Refining an antibody Fv against a winged helix-turn-helix domain

The binder covered a stretch of helices, the loop connecting them and the edge of the neighbouring strands, a surface rich in lysine and arginine. The target was a winged helix-turn-helix domain-containing protein from Bacillota. All structures here were predicted, and every verdict on binding was computed from their interfaces rather than measured.

Target sequence: MKHREENDVFFAIADSTRRDILGMLSNGNLALKDISNNFEITRTAVSKHLRILQAANLIESYKIGRNTIYQISPKPLMEVQEWLQTYSEFWDEKLNNLKNFVENNDF

Starting Fv: VH: EVQLVESGGGLVQPGGSLRLSCAASGFTFSDYEMNWVRQAPGKGLEWVSYIKDNGSSTYYADSVKGRFTISRDNAKNSLYLQMNSLRAEDTAVYYCARERDVDDEATGFEHWGQGTLVTVSS VL: DIQLTQSPSSLSASVGDRVTITCQASQDIGLFLNWYQQKPGKAPKLLIYDADKLQTGVPSRFSGSGSGTDFTFTISSLQPEDIATYYCQQMDLYSRNTFGGGTKVEIK

Predicted structure:
């Protein structure tokens, strides 16, 4: 079976290490070595996390000399925001129904 | 050119100790994570240990944990493996292996030394 | 604790034959599998990385494919210099490494 999850934003952000990496890149572009020095796992393991993020288009890379520099590309997170918004709409309806019930009952 | 040269192998009795060295040249040693991999005579490859480029993190295979200690001296371009409480099953050729460049999208062990033989026998 | 099972453990083939070796992982490892060649008395040499990408300087007759748990390494036309043992390797996202048991390739 093919690995569809490799391009899936939800899969990409499900791991806490990958969320931490995105947080670091929100503050500026970083080389692999600089990212890796913030984690106890191996640099190769960090590189694999970066590829999962890159496959989901959450980061991009470019070279300066020998160094690969990574930067955040947050467009795919809009899909997550849209998904969360459906639940926000659900909860707003439930709260309004409760409000109407409370306001319309006289004791 | 990239070179990795292991040394320090030899014959040792069970329960003994041995220290392996790997001398690195032709690249900026402090920019690379390093590994030890061993191969028992006639057998396959077995990963032994990893050390981060700055030495801050180490990992070990379960078979050697508590007995082996990986270390590095970046000023001397050298990687080490201290092997204590040696057992017959530790008999192998030991390779040092360098991971790929930080700017490379690839994984794997791109450069290997020639290996040094450790024989643990009475 | 990811285990790699290579098949077959050995094979014999003629020069020019297509050779296929498989590697099965005990759990889903995505595309993060490498293949090495080891000639007698020599250190291993990286041939294929990340399942299907050819290492620089490696002849194009070598190829890899697969994802998840099932991976294949292929020599499209076996040459005399390809006599070696071939190993798959995964590098764990959580800092463990595993090699397969190896496949010895010989010429008939």
């Amino acid at each position: 079976m093919k690995h569809r999850e490799e391009n899936d934003v939800f899969f990409a952000i499900a791991d806490s290490t990958r969320r931490d990496i995105l947080g670091m890149l929100s503050n500026g572009n970083l080389a692999l070595k600089d990212i890796s020095n913030n984690f106890e796992i191996t640099r190769t393991a960090v590189s694999k996390h970066l590829r999962i993020l890159q496959a989901a288009n959450l980061i991009e890379s470019y070279k300066i000399g020998r160094n690969t520099i990574y930067q955040i590309s947050p467009k795919p997170l809009m899909e997550v925001q849209e998904w969360l918004q459906t639940y926000s709409e659900f909860w707003d309806e439930k709260l309004n129904n409760l409000k109407n019930f409370v306001e319309n009952n006289d004791f | 050119e990239v070179q990795l040269v292991e040394s320090g192998g030899g014959l040792v009795q069970p329960g003994g100790s041995l220290r392996l060295s790997c001398a690195a040249s032709g690249f900026t040693f402090s920019d690379y994570e390093m590994n030890w991999v061993r191969q028992a005579p006639g057998k396959g490859l077995e990963w032994v240990s990893y050390i981060k480029d700055n030495g801050s993190s180490t990992y070990y295979a379960d078979s050697v944990k508590g007995r082996f200690t990986i270390s590095r001296d970046n000023a001397k371009n050298s990687l080490y493996l201290q092997m204590n409480s040696l057992r017959a099953e530790d008999t192998a050729v030991y390779y040092c292996a360098r991971e790929r460049d930080v700017d490379d999208e690839a994984t794997g062990f791109e450069h290997w030394g020639q290996g040094t033989l450790v024989t643990v026998s009475s | 604790d990811i285990q790699l099972t290579q098949s077959p453990s050995s094979l014999s083939a003629s020069v020019g034959d297509r050779v296929t070796i498989t590697c099965q992982a005990s759990q889903d490892i995505g595309l993060f599998l490498n293949w090495y060649q080891q000639k007698p008395g020599k250190a291993p040499k990286l041939l294929i990385y990340d399942a299907d990408k050819l290492q620089t300087g490696v002849p194009s007759r070598f190829s890899g494919s697969g994802s998840g748990t099932d991976f294949t390494f292929t020599i499209s036309s076996l040459q005399p210099e390809d006599i070696a043992t071939y190993y798959c390797q995964q590098m764990d996202l959580y800092s463990r490494n595993t090699f397969g048991g190896g496949t010895k390739v010989e010429i008939k």

Binder residues carry H: or L: for the heavy or light chain, numbered sequentially along each, while target residues have no prefix. Each variant was built on and compared with the reference, the best design up to that point.

The first variant carried L:Leu31→Tyr, at a CDR-L1 position without steady target contact. Its predicted binding was on par with the starting design's, and the reference stood. The tyrosine packed on Arg51, but H:Asp31 lost its salt bridge to Lys33, perhaps cancelling any benefit.

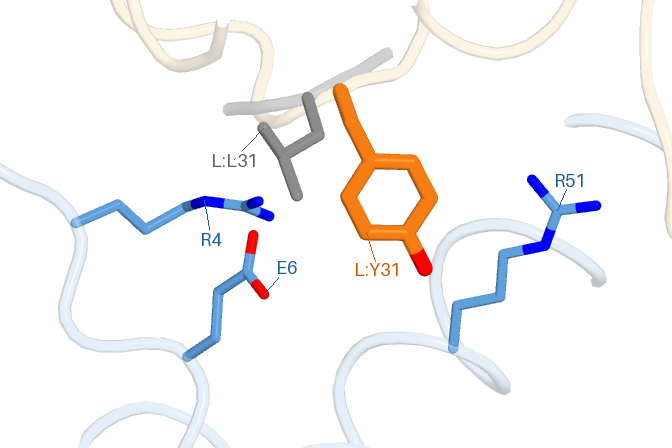
L:Leu31→Tyr near Arg4, Glu6 and Arg51, with the old side chain gray, the new one orange and target residues blue. The close-ups each come from a single predicted structure, whose polar contacts are dashed; the description keeps to bonds found in a majority of the models.

In CDR-H2, H:Tyr59→Phe removed the hydroxyl from a residue that hydrogen-bonded to the Glu40 backbone and packed on Thr42. The upshot was improved predicted binding, and the edit was kept. Phenylalanine lay against Glu40, Ile41 and Thr42, suggesting that this loop rewarded broad nonpolar packing more than the hydrogen bond.

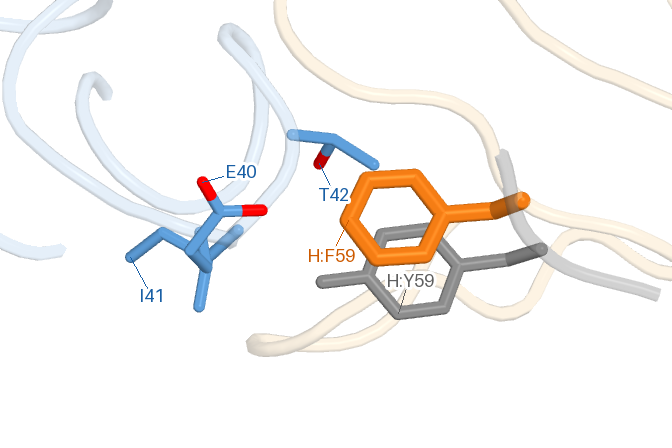
H:Tyr59→Phe beside Glu40, Ile41 and Thr42.

Next came H:Val102→Tyr, L:Ile29→Asp and L:Leu93→Met. Only the leucine had steady contacts, with Lys48 and His49. Predicted affinity went up, and all three edits entered the reference. The tyrosine packed on Leu32, Lys33 and Arg43, the aspartate formed a salt bridge with Lys48, and methionine kept leucine's partners. Added packing and charge pairing could both have helped, but their shares could not be separated.

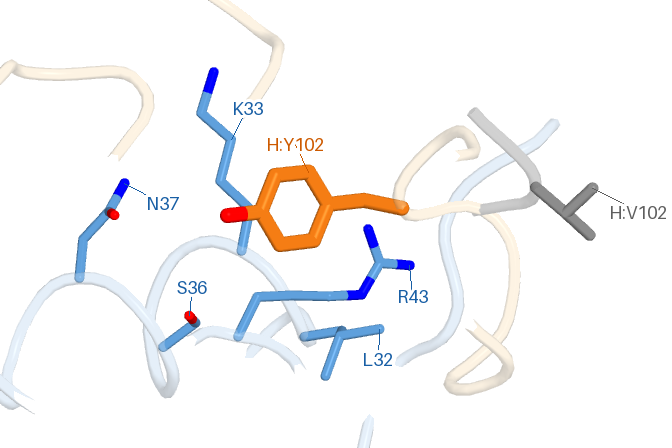
H:Val102→Tyr among Leu32, Lys33, Ser36 and Arg43, with the old binder laid onto the new pose.

L:Met93→Phe put a ring on the CDR-L3 residue lying against Lys48 and His49. The model suggested that affinity stayed about where it was, so methionine remained. Phenylalanine also reached Ala45 and Ile52, while H:Glu33 lost its salt bridge to Arg43. The site apparently accepted extra bulk without rewarding it.

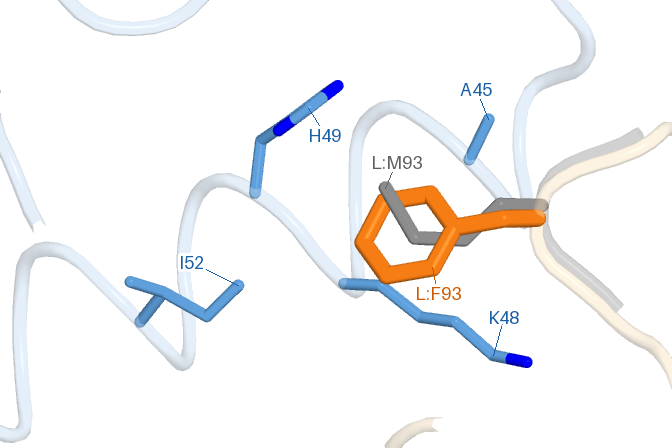
L:Met93→Phe near Ala45, Lys48, His49 and Ile52.

Another variant combined H:Glu33→Ile, H:Tyr102→Lys and L:Met93→Tyr. The glutamate had paired with Arg43, the tyrosine had covered Leu32, Lys33 and Arg43, and the methionine had touched Lys48 and His49. These edits made the binder a far worse predicted partner and were dropped. The complex could not be placed reliably, but removing an acid and adding a lysine near Arg43 may have been electrostatically costly.

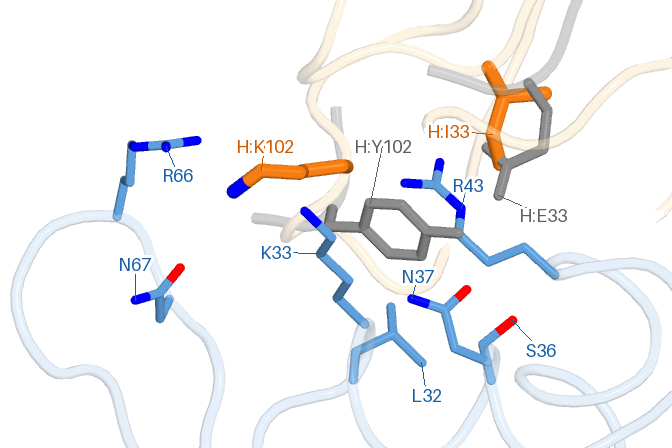
H:Tyr102→Lys and H:Glu33→Ile, with Leu32, Lys33, Arg43 and Arg66.

H:Asp104→Tyr altered a CDR-H3 residue whose backbone bonded to Arg43, and L:Asp28→Val one that just brushed Lys2. This variant's computed binding was weaker than the reference's, so it was set aside. The tyrosine only grazed Leu32 and Arg66, the valine made no steady contact, and hydrogen bonds to Arg43 and Ser47 disappeared. Disturbance of CDR-H3, or lost negative charge, could have been responsible.

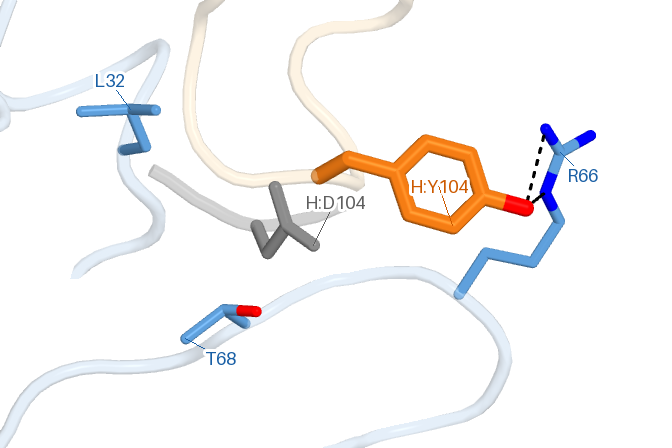
H:Asp104→Tyr near Leu32, Arg66 and Thr68.

H:Glu105→Asp and L:Met91→Ala both shortened side chains. The glutamate had engaged Ser47 and formed a salt bridge with Arg51; the methionine had packed on Thr44, its backbone bonding to Lys48. On balance, modelled binding improved, and both edits were carried forward. The smaller residues kept the same contacts, and H:Glu33 gained a hydrogen bond to the Arg43 backbone. A snugger fit was possible, though the contacts explained little.

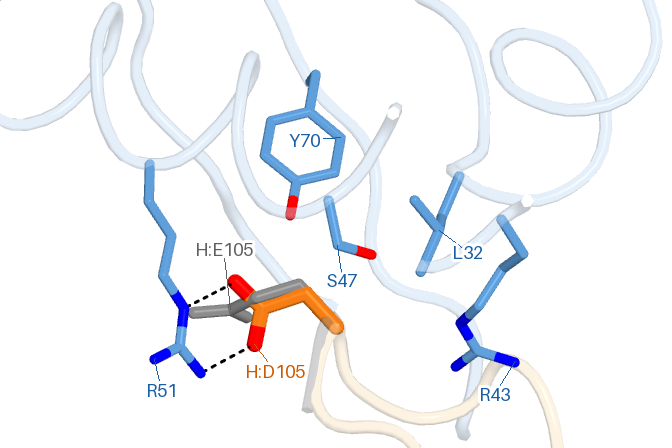
H:Glu105→Asp beside Ser47 and Arg51.

L:Gly30→Asp added an acid where glycine had lightly touched Lys48. Predicted affinity came out essentially flat, and the reference was unchanged. The aspartate made the same glancing contact without a salt bridge, so mere proximity to a lysine seemed insufficient.

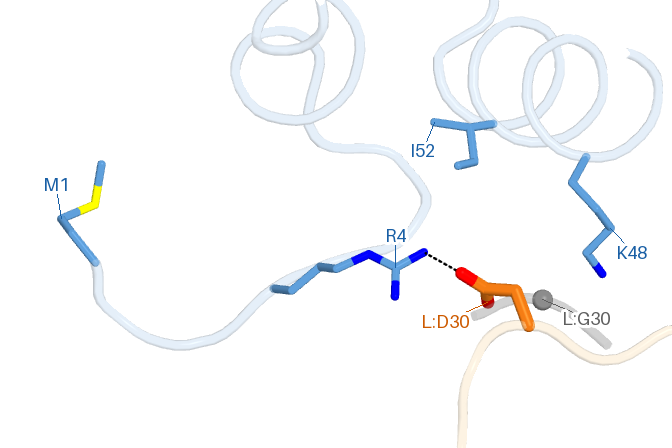
L:Gly30→Asp near Arg4, Lys48 and Ile52.

H:Tyr102→Asn and L:Asp29→Pro replaced the ring on Leu32, Lys33 and Arg43 and the acid paired with Lys48. The model put affinity lower than before, and neither edit was kept. Asparagine still touched Lys33 and Arg43 but missed Leu32, while proline offered Lys48 only a backbone hydrogen bond. Either the reduced packing or the missing salt bridge could have accounted for the decline.

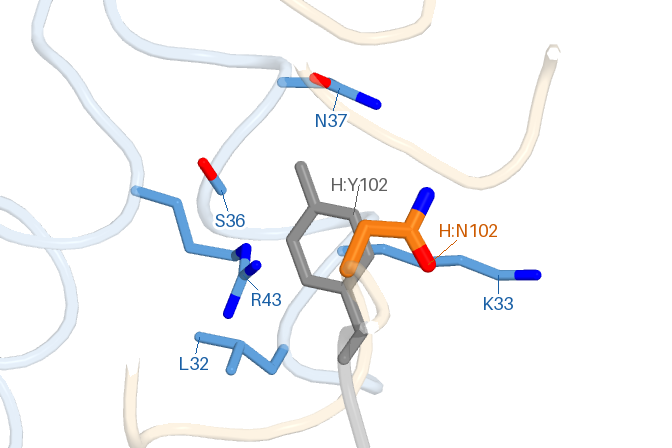
H:Tyr102→Asn among Leu32, Lys33 and Arg43.

H:Asp53→His changed a salt-bridge partner of Lys33, and H:Thr107→Asp a residue that packed on Arg43 and Thr44 and hydrogen-bonded to the latter. Together they were predicted to make the Fv bind better, and this became the reference. Histidine packed on Lys33 and hydrogen-bonded to Asn37, aspartate held on to Thr44, and H:Tyr102 extended onto Ser36. Fuller coverage of that helix may have outweighed the lost salt bridge, though neither edit was tested alone.

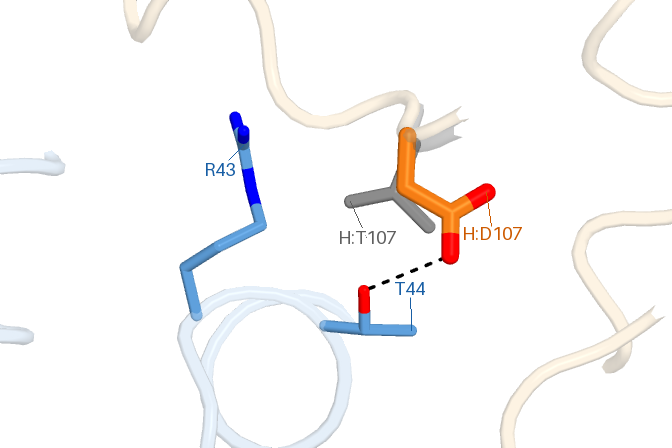
H:Thr107→Asp beside Arg43 and Thr44.

H:Asp105→His came with L:Met93→Leu. The aspartate had bonded to Ser47 through its backbone and paired with Arg51, while the methionine rested on Lys48 and His49. Here the predicted binding was far weaker than the reference's, and the variant was discarded. Histidine scarcely reached Ser47, Arg51 or Tyr70, whereas leucine retained methionine's partners and added Ala45. That made loss of the acid the likelier cause.

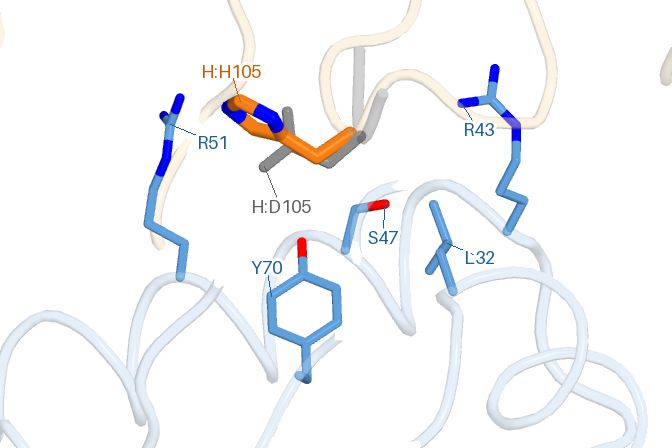
H:Asp105→His near Ser47, Arg51 and Tyr70.

H:Phe59→Tyr, H:Tyr102→Glu and L:Met93→Phe changed the residues covering, respectively, Glu40 to Thr42; Leu32, Lys33, Ser36 and Arg43; and Lys48 and His49. The result was a large deterioration in modelled binding, and the reference held. Tyrosine regained its Glu40 hydrogen bond but left Ile41, glutamate barely met Arg43, and phenylalanine added Ala45. Since L:Phe93 had been neutral earlier, suspicion fell on the heavy-chain edits. Even amid basic residues, an acid seemed a poor substitute for the ring at H:102.

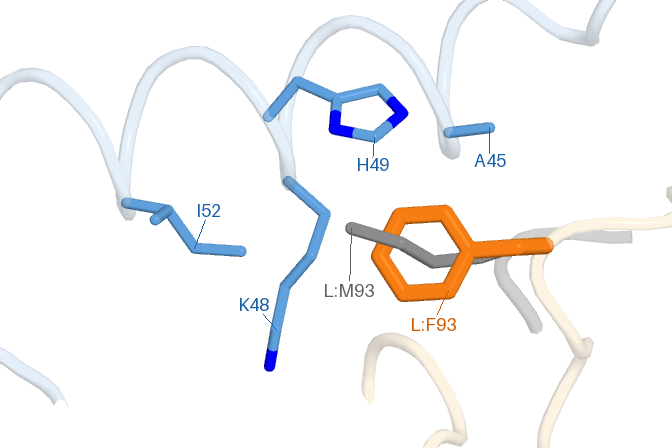
L:Met93→Phe with Ala45, Lys48, His49 and Ile52.

H:Asp31→Glu and L:Asp50→Glu lengthened the acids paired with Lys33 and Arg51, respectively, while H:Phe59→Ser removed the ring over Glu40, Ile41 and Thr42. Predicted affinity fell steeply, and the edits were abandoned. No trustworthy pose emerged. Serine presumably could not cover the loop, but the longer acids might also have fitted badly.

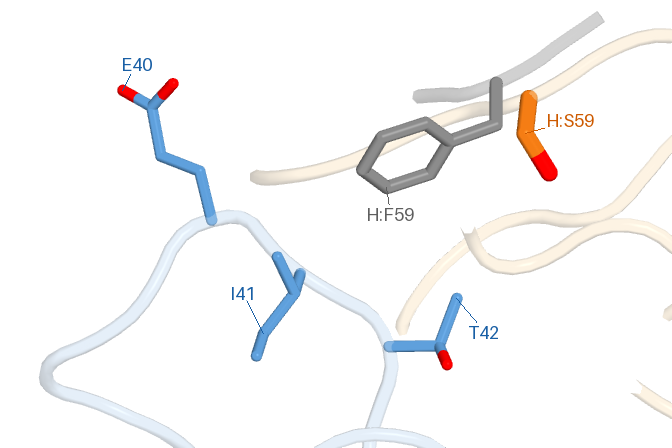
H:Phe59→Ser beside Glu40, Ile41 and Thr42.

L:Asp28→Leu was paired with L:Gly30→Asp; the old aspartate had no steady partner, and the glycine skimmed Lys48. The model left affinity roughly where it had been, so the reference stayed. Leucine found no lasting contact, while the new aspartate formed a salt bridge with Arg4, which may have been too peripheral to matter.

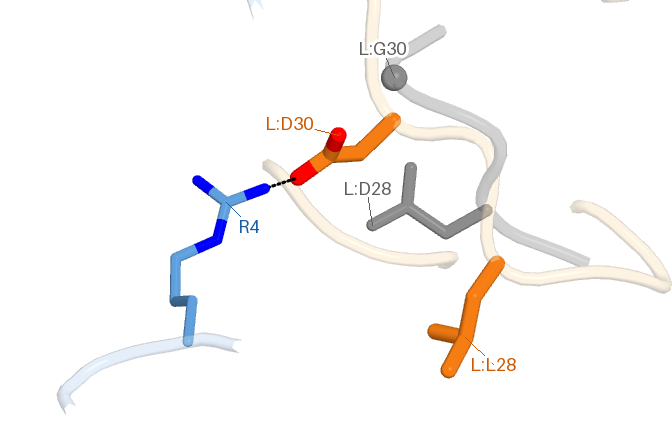
L:Asp28→Leu and L:Gly30→Asp with Arg4.

H:Asp101→Gly was also tried with L:Gly30→Asp. The heavy-chain aspartate had paired with Arg66 and bonded through its backbone to Arg43, while the light-chain glycine lay at the fringe of Lys48. The Fv was predicted to bind much as before, and the edits were not adopted. H:Gly101 preserved the backbone bond, and L:Asp30 only brushed Lys48 and Ile52. This particular salt bridge to Arg66 therefore looked dispensable.

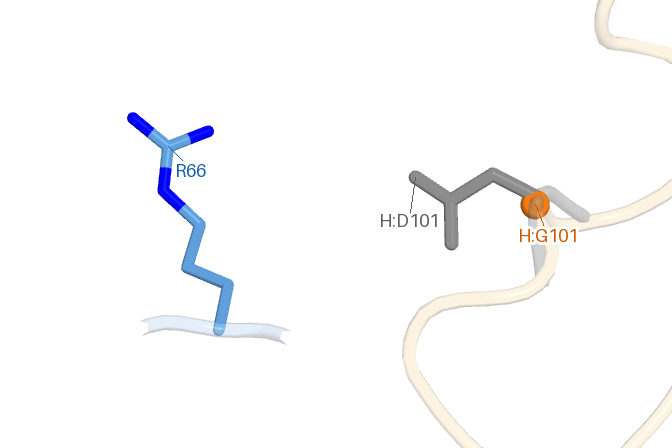
H:Asp101→Gly near Arg66.

H:Tyr102→Gln replaced the ring spanning Leu32, Lys33, Ser36 and Arg43, and H:Ala106→Glu a residue just touching Arg43. This variant's expected binding was weaker than the reference's, and it was rejected. Glutamate gained a salt bridge to Arg51 and a backbone bond to Arg43, but glutamine packed only on Lys33, which lost its contacts with H:Asp31 and H:His53. The added charge pairing apparently could not offset the thinner packing.

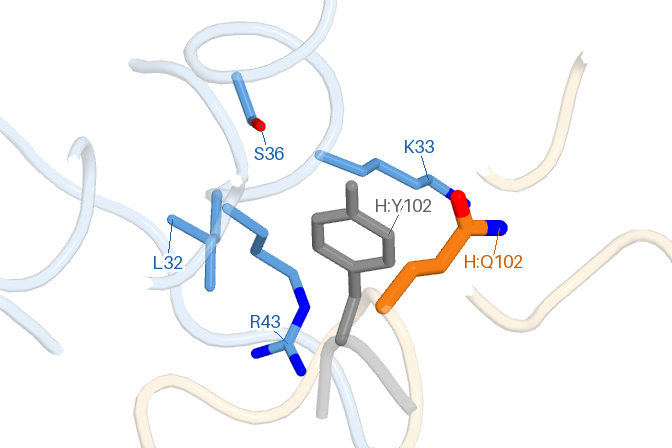
H:Tyr102→Gln among Leu32, Lys33, Ser36 and Arg43.

L:Asp28→Leu was tested alone, again replacing a residue without steady contacts. In sum, predicted binding held about level, and the aspartate stayed. Leucine did not engage the target either, consistent with a position outside the interface.

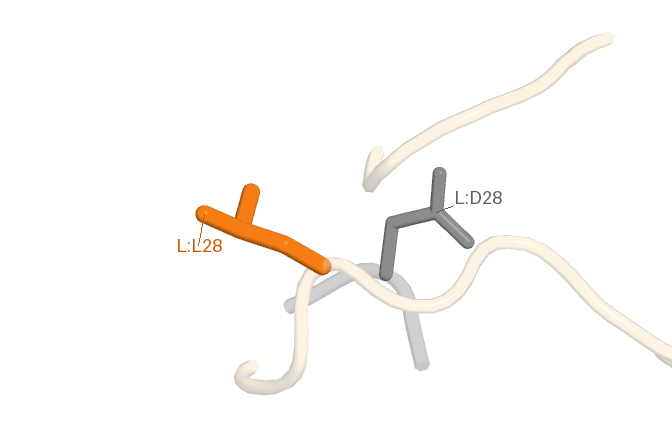
L:Asp28→Leu, with no target residue close enough to draw.

The best design overall carried H:Asp53→His, H:Tyr59→Phe, H:Val102→Tyr, H:Glu105→Asp, H:Thr107→Asp, L:Ile29→Asp, L:Met91→Ala and L:Leu93→Met. It was predicted to bind far better than the start, with a confidently modelled interface.

Final Fv: VH: EVQLVESGGGLVQPGGSLRLSCAASGFTFSDYEMNWVRQAPGKGLEWVSYIKHNGSSTFYADSVKGRFTISRDNAKNSLYLQMNSLRAEDTAVYYCARERDYDDDADGFEHWGQGTLVTVSS VL: DIQLTQSPSSLSASVGDRVTITCQASQDDGLFLNWYQQKPGKAPKLLIYDADKLQTGVPSRFSGSGSGTDFTFTISSLQPEDIATYYCQQADMYSRNTFGGGTKVEIK

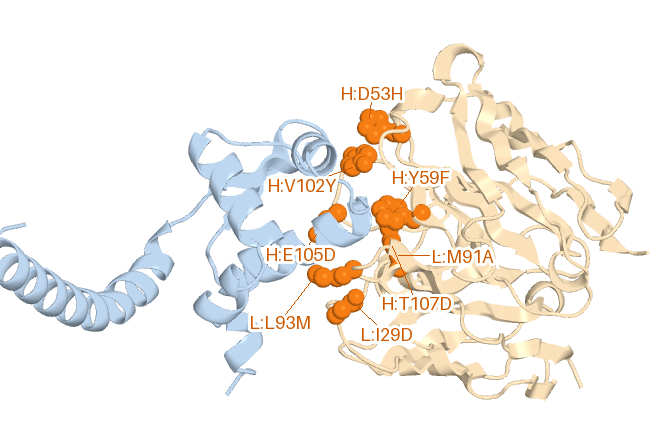
The final complex, with the target pale blue, the binder pale orange and side chains that differ from the start as orange spheres.

For this target, the predictions favored aromatic packing surrounded by well-placed acids. Phenylalanine at H:59 covered Glu40 to Thr42, and tyrosine at H:102 covered Leu32, Lys33, Ser36 and Arg43. Aspartates at H:31, L:29, and H:105 with L:50 met Lys33, Lys48 and Arg51, respectively. H:Lys52 and H:His53 hydrogen-bonded around Ser36 and Asn37, the CDR-H3 backbone held Arg43, and H:Asp107 and the small L:Ala91 sat against Thr44. L:93 accommodated methionine or phenylalanine, while L:28, L:30 and L:31 offered little.

The predictions argued against replacing either aromatic with a smaller or charged residue, or removing the acid at H:105, although that evidence came from combined edits. Additional salt bridges did not reliably help.